# Editing a minibinder against a RidA family protein

The target is a RidA family protein from Eubacteriales.

Target sequence: MEKITKIETVEVAISRNGISQAVRFGNVLFVSGQVGEDIQGNIPKGIEAQVELAIENARRILRAAGSDLDKVLMCRCFLQKQEDFAGMNQVYFKYFGDAKVGPARYTVVAPPVADCYLFEIAMFAVVE

Starting binder sequence: DARDIAIVIQAAFRIERRGASREDIREALRHTEEVLPENPREAKVLRTVRDYLRAVLRGEDPDFEETESVLLEALERLIAARR

Predicted starting complex, target first:
């Protein structure tokens, strides 16, 4: 039976309350939703900066697992506001636009839990 | 351990920048007091956060500048050690 393991890096905020940054089962990773906040609690203004930081946080977690952005299967994107969809895509496709097979994606306007978070992204990925 | 130290540092930053309920600040303080330092650098971090959180709970407005400096240095060392 495949084991369930926790992925954790000090480069990204760690939950004291047991929510894992990512969970691995077999060669599949489930990455918790990442927001545009750094480990010092800074939240850059604007959708583009927050998307970049959220994806970089996810990348740090993926790399801690021996994976990377080119191994992502699915992105689940959550926006605070519909008006930020274009700005989100502008940054998103800098990271995923040149992939031979880009990840599956859905995007919804479903506000992250705090008003200051304009964007949240969760990922499913593989480990080679 | 490095995980607990990172959590303690991150909690202090979050409390300073965005605030927290008194209950959350007390819980952060309790956690900070439970962590056992493994070396003098960890001990300094834990004392710094403990003193900061206690001052906040007493209704003081402690200057975060010195606390921030200690915590940033410690955080940078933790990240470097993981590489």
């Amino acid at each position: 039976m495949e084991k369930i393991t926790k992925i954790e890096t000090v480069e990204v905020a760690i939950s004291r309350n047991g929510i894992s940054q990512a969970v691995r089962f077999g060669n599949v990773l489930f990455v918790s939703g990442q927001v545009g906040e750094d480990i010092q609690g800074n939240i850059p203004k604007g959708i583009e900066a927050q998307v970049e930081l959220a994806i970089e946080n996810a990348r740090r977690i993926l790399r801690a697992a021996g994976s990377d952005l080119d191994k992502v299967l699915m992105c689940r994107c959550f926006l605070q506001k519909q008006e930020d969809f274009a700005g989100m895509n502008q940054v998103y496709f800098k990271y995923f636009g040149d992939a031979k097979v880009g990840p599956a994606r859905y995007t919804v306007v479903a506000p992250p839990v705090a008003d200051c978070y304009l964007f949240e992204i969760a990922m499913f990925a593989v480990v080679e | 351990d490095a995980r607990d130290i990172a959590i303690v540092i991150q909690a202090a930053f979050r409390i300073e920048r965005r605030g927290a309920s008194r209950e959350d600040i007390r819980e952060a303080l309790r956690h900070t007091e439970e962590v056992l330092p493994e070396n003098p650098r960890e001990a300094k971090v834990l004392r710094t956060v403990r003193d900061y959180l206690r001052a906040v709970l007493r209704g003081e407005d402690p200057d975060f500048e010195e606390t921030e400096s200690v915590l940033l240095e410690a955080l940078e060392r933790l990240i470097a050690a993981r590489r």

All structures and outcomes here are computed predictions, and none has been confirmed by experiment.

## Arg14→Asn

Q: The binder's Arg14, on helix 1, forms a salt bridge with target Glu37 and a hydrogen bond with Tyr117. Is Arg14→Asn a gain, a loss or neutral for binding?

A: A predicted loss. Asn14 only grazes Glu37 and Gly41, probably because a short, uncharged amide cannot replace arginine's reach and charge.

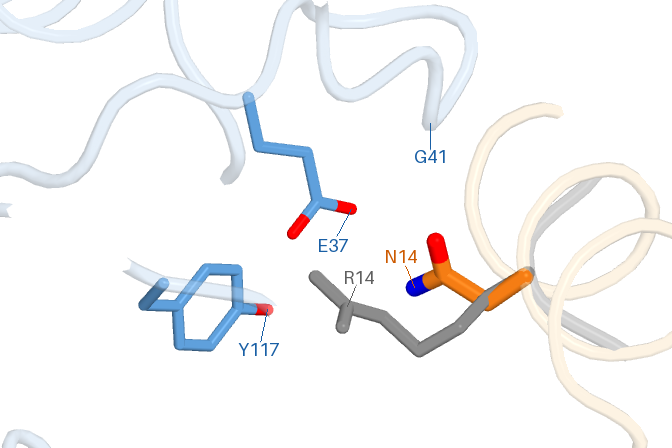
Arg14→Asn beside target Glu37, Gly41 and Tyr117, with the old side chain gray, the new one orange and target residues blue. The close-ups each come from a single predicted structure, whose polar contacts are dashed; the description keeps to bonds found in a majority of the models.

## Gln10→Asn

Q: Gln10, on binder helix 1, rests against target Ala13 and hydrogen-bonds to the Ile14 backbone. Is it true that Gln10→Asn leaves binding unaffected?

A: No, predicted binding drops sharply. The mutant has no reliable placement on the target. Asparagine keeps the amide but is one carbon shorter, which may put the backbone out of reach.

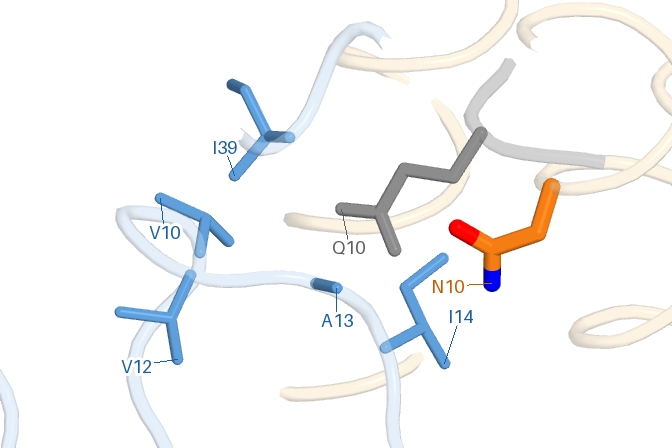
Gln10→Asn near target Ala13, Ile14 and Ile39.

## Gln10→Leu

Q: Would Gln10→Leu, which puts a hydrophobic side chain at the binder's contact with target Ala13 and Ile14, disrupt binding?

A: Yes, predicted binding is severely disrupted, and the docking is again uncertain. Leucine's side chain cannot hydrogen-bond, so the position seems to need both glutamine's length and its polar tip.

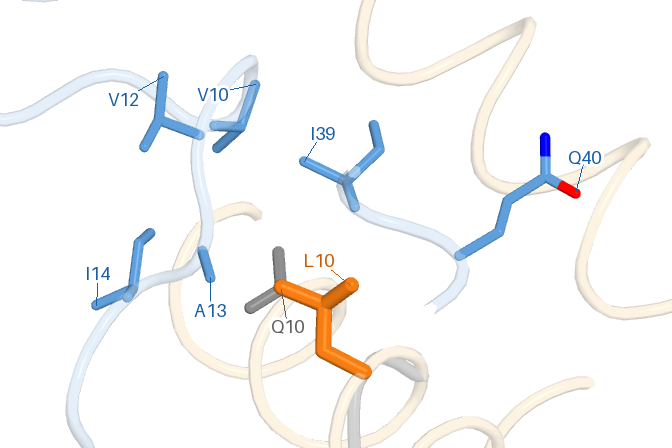
Gln10→Leu, overlaid on the earlier design's pose, near target Ala13 and Ile14.

## Arg82→Gln

Q: Arg82, on binder helix 4, leans on target Val10. What does Arg82→Gln do to binding?

A: It strengthens predicted binding, and this mutant becomes the current lead. Gln82 lies against target Thr9 and hydrogen-bonds to it and to the Val10 backbone, while binder Ile79 gains contact with Val10. The shorter amide appears better matched to this loop's polar groups.

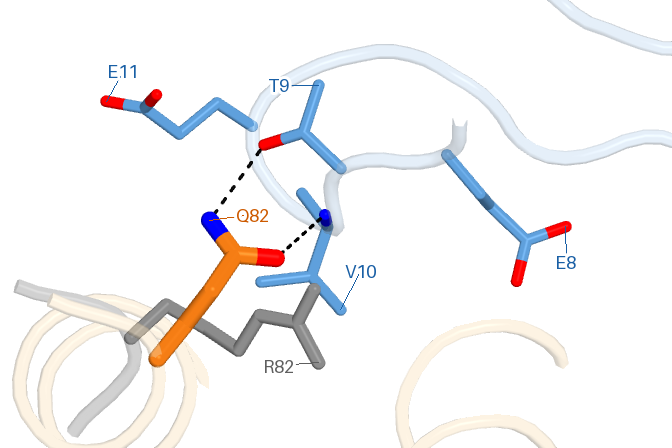
Arg82→Gln beside target Thr9 and Val10.

## Gln10→Asn with Gln82 in place

Q: In the current lead, binder Gln10 touches target Ile39 as well as Ala13 and still bonds to the Ile14 backbone. Is Gln10→Asn a gain, a loss or neutral here?

A: A large predicted loss, with no dependable binding arrangement. The hydrogen bonds added on helix 4 apparently cannot make up for shortening this side chain.

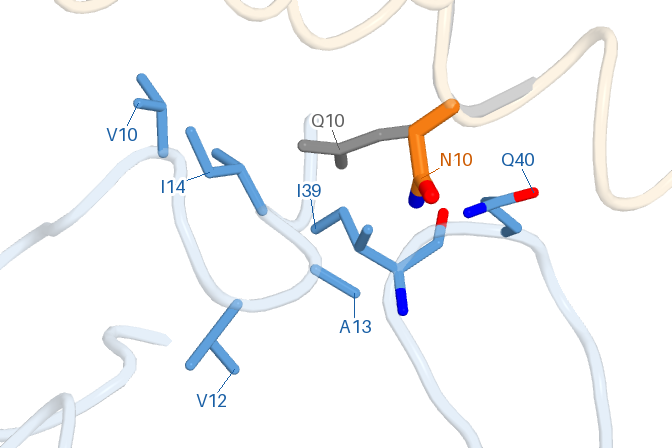
Gln10→Asn, overlaid on the earlier design's pose, near target Ala13, Ile14 and Ile39.

## Arg14→Gln and Leu78→Glu

Q: In the current lead, binder Arg14 only brushes target Glu37 and Tyr117, and Leu78, on helix 4, skims Val10. Is it true that Arg14→Gln with Leu78→Glu leaves binding unaffected?

A: No, predicted binding falls. Gln14 and Glu78 make only faint contact, with Glu37 and Val10 respectively, and binder His31 loses touch with target Arg16. Removing a positive charge near Glu37 could contribute, but the two edits cannot be separated.

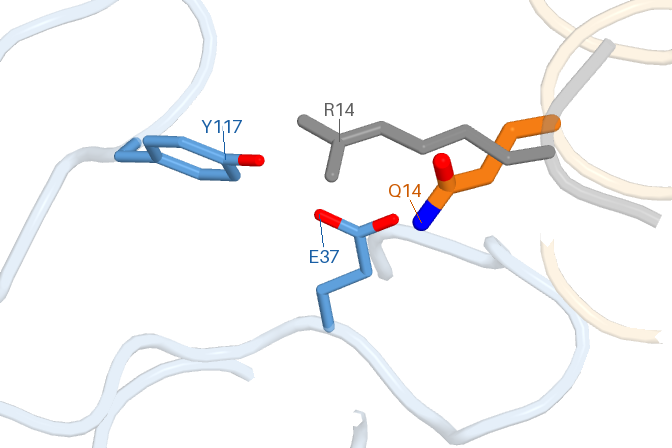
Arg14→Gln near target Glu37 and Tyr117.

## Arg26→Glu

Q: Arg26, on binder helix 2, has no lasting contact with the target. Would the charge reversal Arg26→Glu disrupt binding?

A: No, predicted binding looks undisturbed, and the current lead stays. Glu26 also finds no steady partner, which probably explains why the charge matters so little.

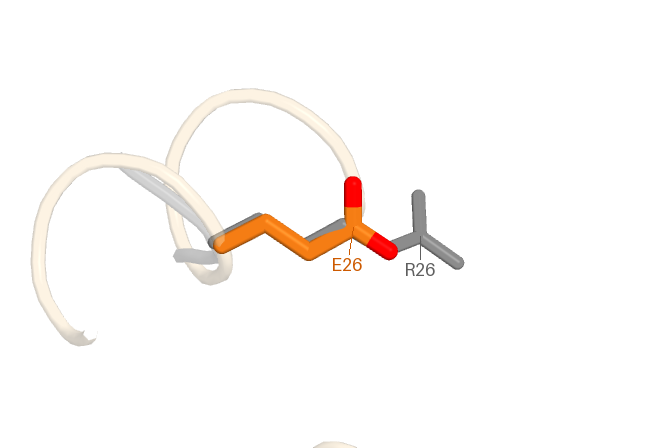
Arg26→Glu, with no target residue close enough to be drawn.

## Arg17→Leu

Q: Arg17, on binder helix 1, lies against target Gly41 and hydrogen-bonds to Asn42 and to both the backbone and side chain of Gln40. What does Arg17→Leu do to binding?

A: It greatly weakens predicted binding, leaving the binder's position uncertain. A hydrocarbon side chain presumably leaves this polar loop without its hydrogen-bond partner.

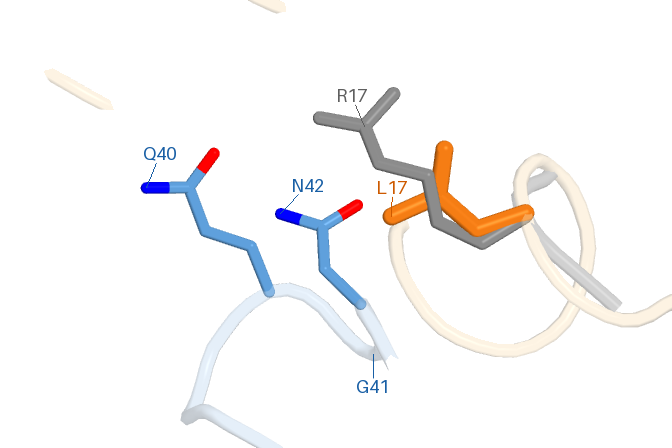
Arg17→Leu, overlaid on the earlier design's pose, beside target Gln40, Gly41 and Asn42.

## Arg17→Gln

Q: Arg17→Gln offers a neutral amide in place of the binder arginine that spans target Gln40, Gly41 and Asn42. Is it a gain, a loss or neutral?

A: A large predicted loss, and no convincing complex emerges. Polarity alone is evidently not enough in this design, perhaps because glutamine cannot bond along the loop as arginine does.

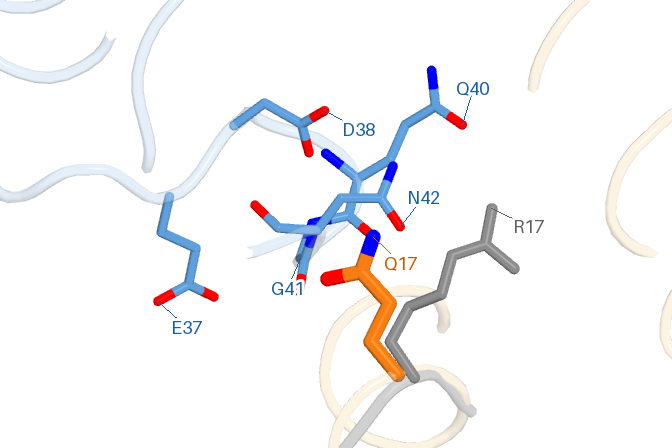
Arg17→Gln, overlaid on the earlier design's pose, near target Gln40, Gly41 and Asn42.

## Arg17→Asn and Leu75→Gln

Q: Binder Arg17 engages target Gln40 through Asn42, while Leu75, on helix 4, packs against Ile39. Is it true that Arg17→Asn with Leu75→Gln leaves binding unaffected?

A: No, predicted binding rises substantially, and the double mutant becomes the current lead. Asn17 keeps only the bond to the Gln40 backbone. Gln75 retains the Ile39 packing and adds hydrogen bonds to the Ile39 backbone and to Gln40. Elsewhere, binder Gln10 loses contact with Ile39, and binder Ile79 with Val10. The new bonds may outweigh these losses, though this mutant alone cannot assign credit to either edit.

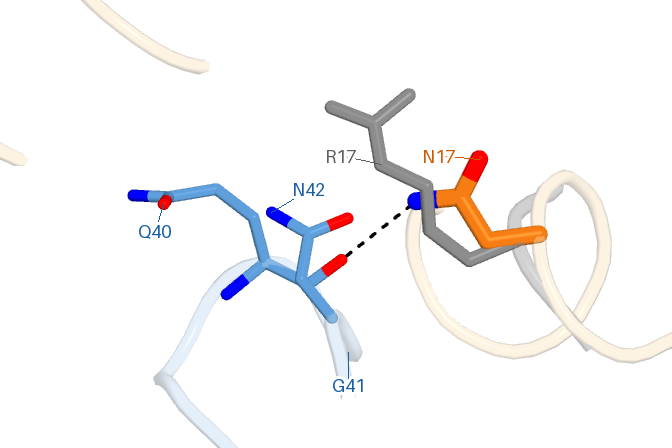
Arg17→Asn beside target Gln40, Gly41 and Asn42.

## Phe13→Val

Q: Phe13, on binder helix 1, sits against target Gln40. Would Phe13→Val disrupt binding?

A: Yes, predicted binding suffers badly, and the mutant cannot be placed with confidence. Valine probably leaves a gap where the broad ring supported Gln40, and its branched shape is also less suited to a helix.

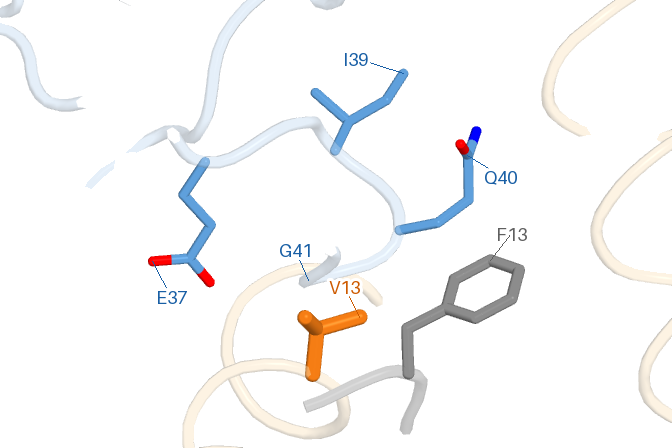
Phe13→Val, overlaid on the earlier design's pose, near target Ile39, Gln40 and Gly41.

## Ala2→Asn

Q: Ala2, at the start of binder helix 1, just grazes target Val10. What does Ala2→Asn do to binding?

A: Nothing notable; predicted binding holds steady, and the edit is not kept. Asn2 makes the same glancing contact, suggesting that this edge position contributes little.

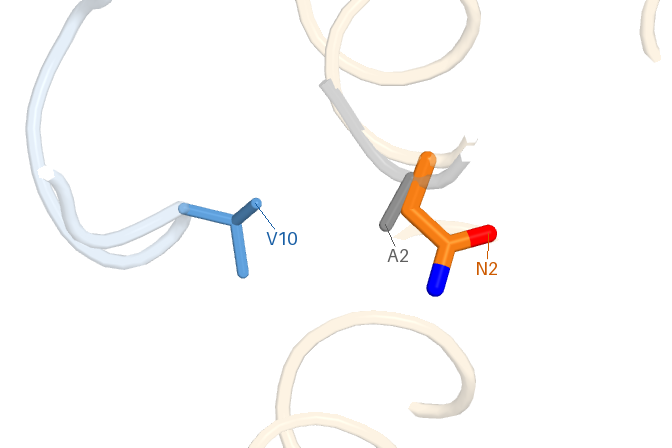
Ala2→Asn near target Val10.

## Arg18→Phe

Q: Arg18, on binder helix 1, forms a salt bridge with target Glu37, packs against Ile43 and hydrogen-bonds to Tyr117. Is Arg18→Phe a gain, a loss or neutral?

A: A predicted loss. Phe18 rests on Gly41 and Ile43 but makes no polar interaction. Packing alone seems insufficient at this partly polar site.

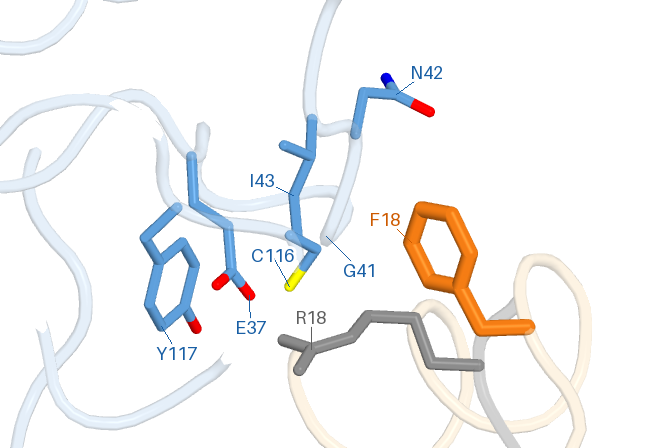
Arg18→Phe among target Glu37, Gly41, Ile43 and Tyr117.

## His31→Phe

Q: His31, on binder helix 2, lies against target Arg16. Is it true that His31→Phe leaves binding unaffected?

A: Yes, predicted binding is essentially unchanged, so the current lead keeps histidine. Phe31 also lies against Arg16, and binder Gln10 regains contact with target Ile39. Either flat ring seems an adequate surface for the arginine.

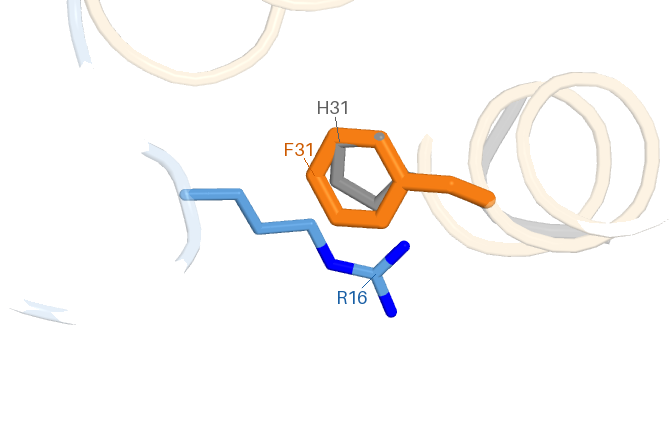
His31→Phe beside target Arg16.

## Gln75→Ala

Q: Binder Gln75 packs against target Ile39 and hydrogen-bonds to its backbone and to Gln40. Would Gln75→Ala disrupt binding?

A: Yes, predicted binding falls steeply. Ala75 makes no steady contact, and binder Leu72 loses its hold on Gln40. Binder Gln10, Arg18 and Ile79 gain contacts with target Ile39, Gly41 and Val10 respectively, but these do not compensate. Gln75 appears to be an anchor, although alanine removes its packing and hydrogen bonds together.

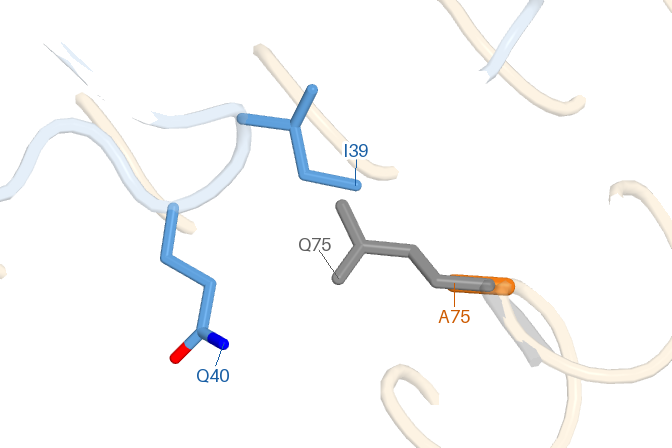
Gln75→Ala beside target Ile39 and Gln40.

## Asn17→Arg

Q: Binder Asn17 hydrogen-bonds to the backbone of target Gln40. What does Asn17→Arg do to binding with Gln75 in place?

A: It strengthens predicted binding, and this mutant becomes the current lead. Arg17 keeps the backbone bond and again reaches Gly41 and Asn42, which likely explains the gain. Binder Arg18 trades its hydrogen bond with Tyr117 for one to the Gly41 backbone. Since restoring arginine helps, the double mutant's gain can be traced to Leu75→Gln.

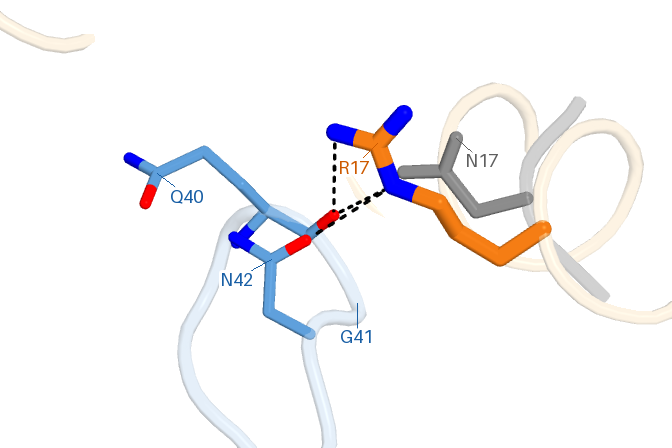
Asn17→Arg beside target Gln40, Gly41 and Asn42.

## Arg18→His

Q: Binder Arg18 now pairs with target Glu37, bonds to the Gly41 backbone and packs against Ile43. Is Arg18→His a gain, a loss or neutral?

A: Neutral in the prediction, and the current lead keeps arginine. His18 gives up the salt bridge but preserves the Gly41 bond and Ile43 packing. Set beside phenylalanine, this suggests that hydrogen bonding matters more here than a full positive charge.

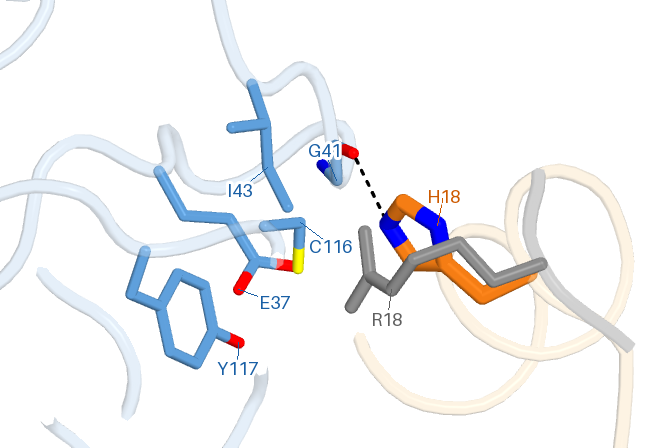
Arg18→His among target Glu37, Gly41 and Ile43.

## The best design

The best design carries Leu75→Gln and Arg82→Gln, with Arg17 restored. Its interface is modelled with confidence, and its predicted binding is far better than that of the starting binder.

Final binder sequence: DARDIAIVIQAAFRIERRGASREDIREALRHTEEVLPENPREAKVLRTVRDYLRAVLRGEDPDFEETESVLLEAQERLIAAQR

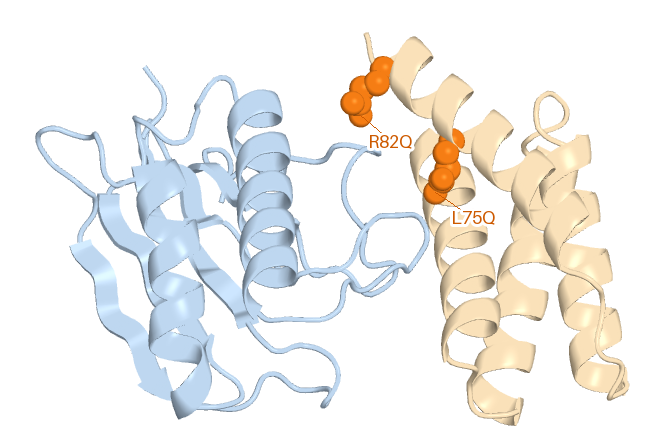
The final complex, with the target pale blue, the binder pale orange and side chains that differ from the start as orange spheres.

## What this target wants from a binder

The predictions favor side chains that both pack against the target's loops and hydrogen-bond to their exposed backbone. On binder helix 4, that means glutamine at position 75, facing target Ile39 and Gln40, and at position 82, facing Thr9 and Val10.

On helix 1, they favor Gln10 for reaching the target's Ile14 backbone, the broad ring of Phe13 against Gln40, and Arg17 along Gln40 through Asn42. Position 14 does best as arginine near target Glu37, while position 18 accepts arginine or histidine, both able to hydrogen-bond beside Ile43. Binder positions 2, 26 and 31 tolerate the edits tried.

The predictions argue against shortening the side chains at binder positions 10, 13, 14, 17 and 75, and against replacing the hydrogen-bonding groups at 10, 17 and 18 with purely hydrophobic ones.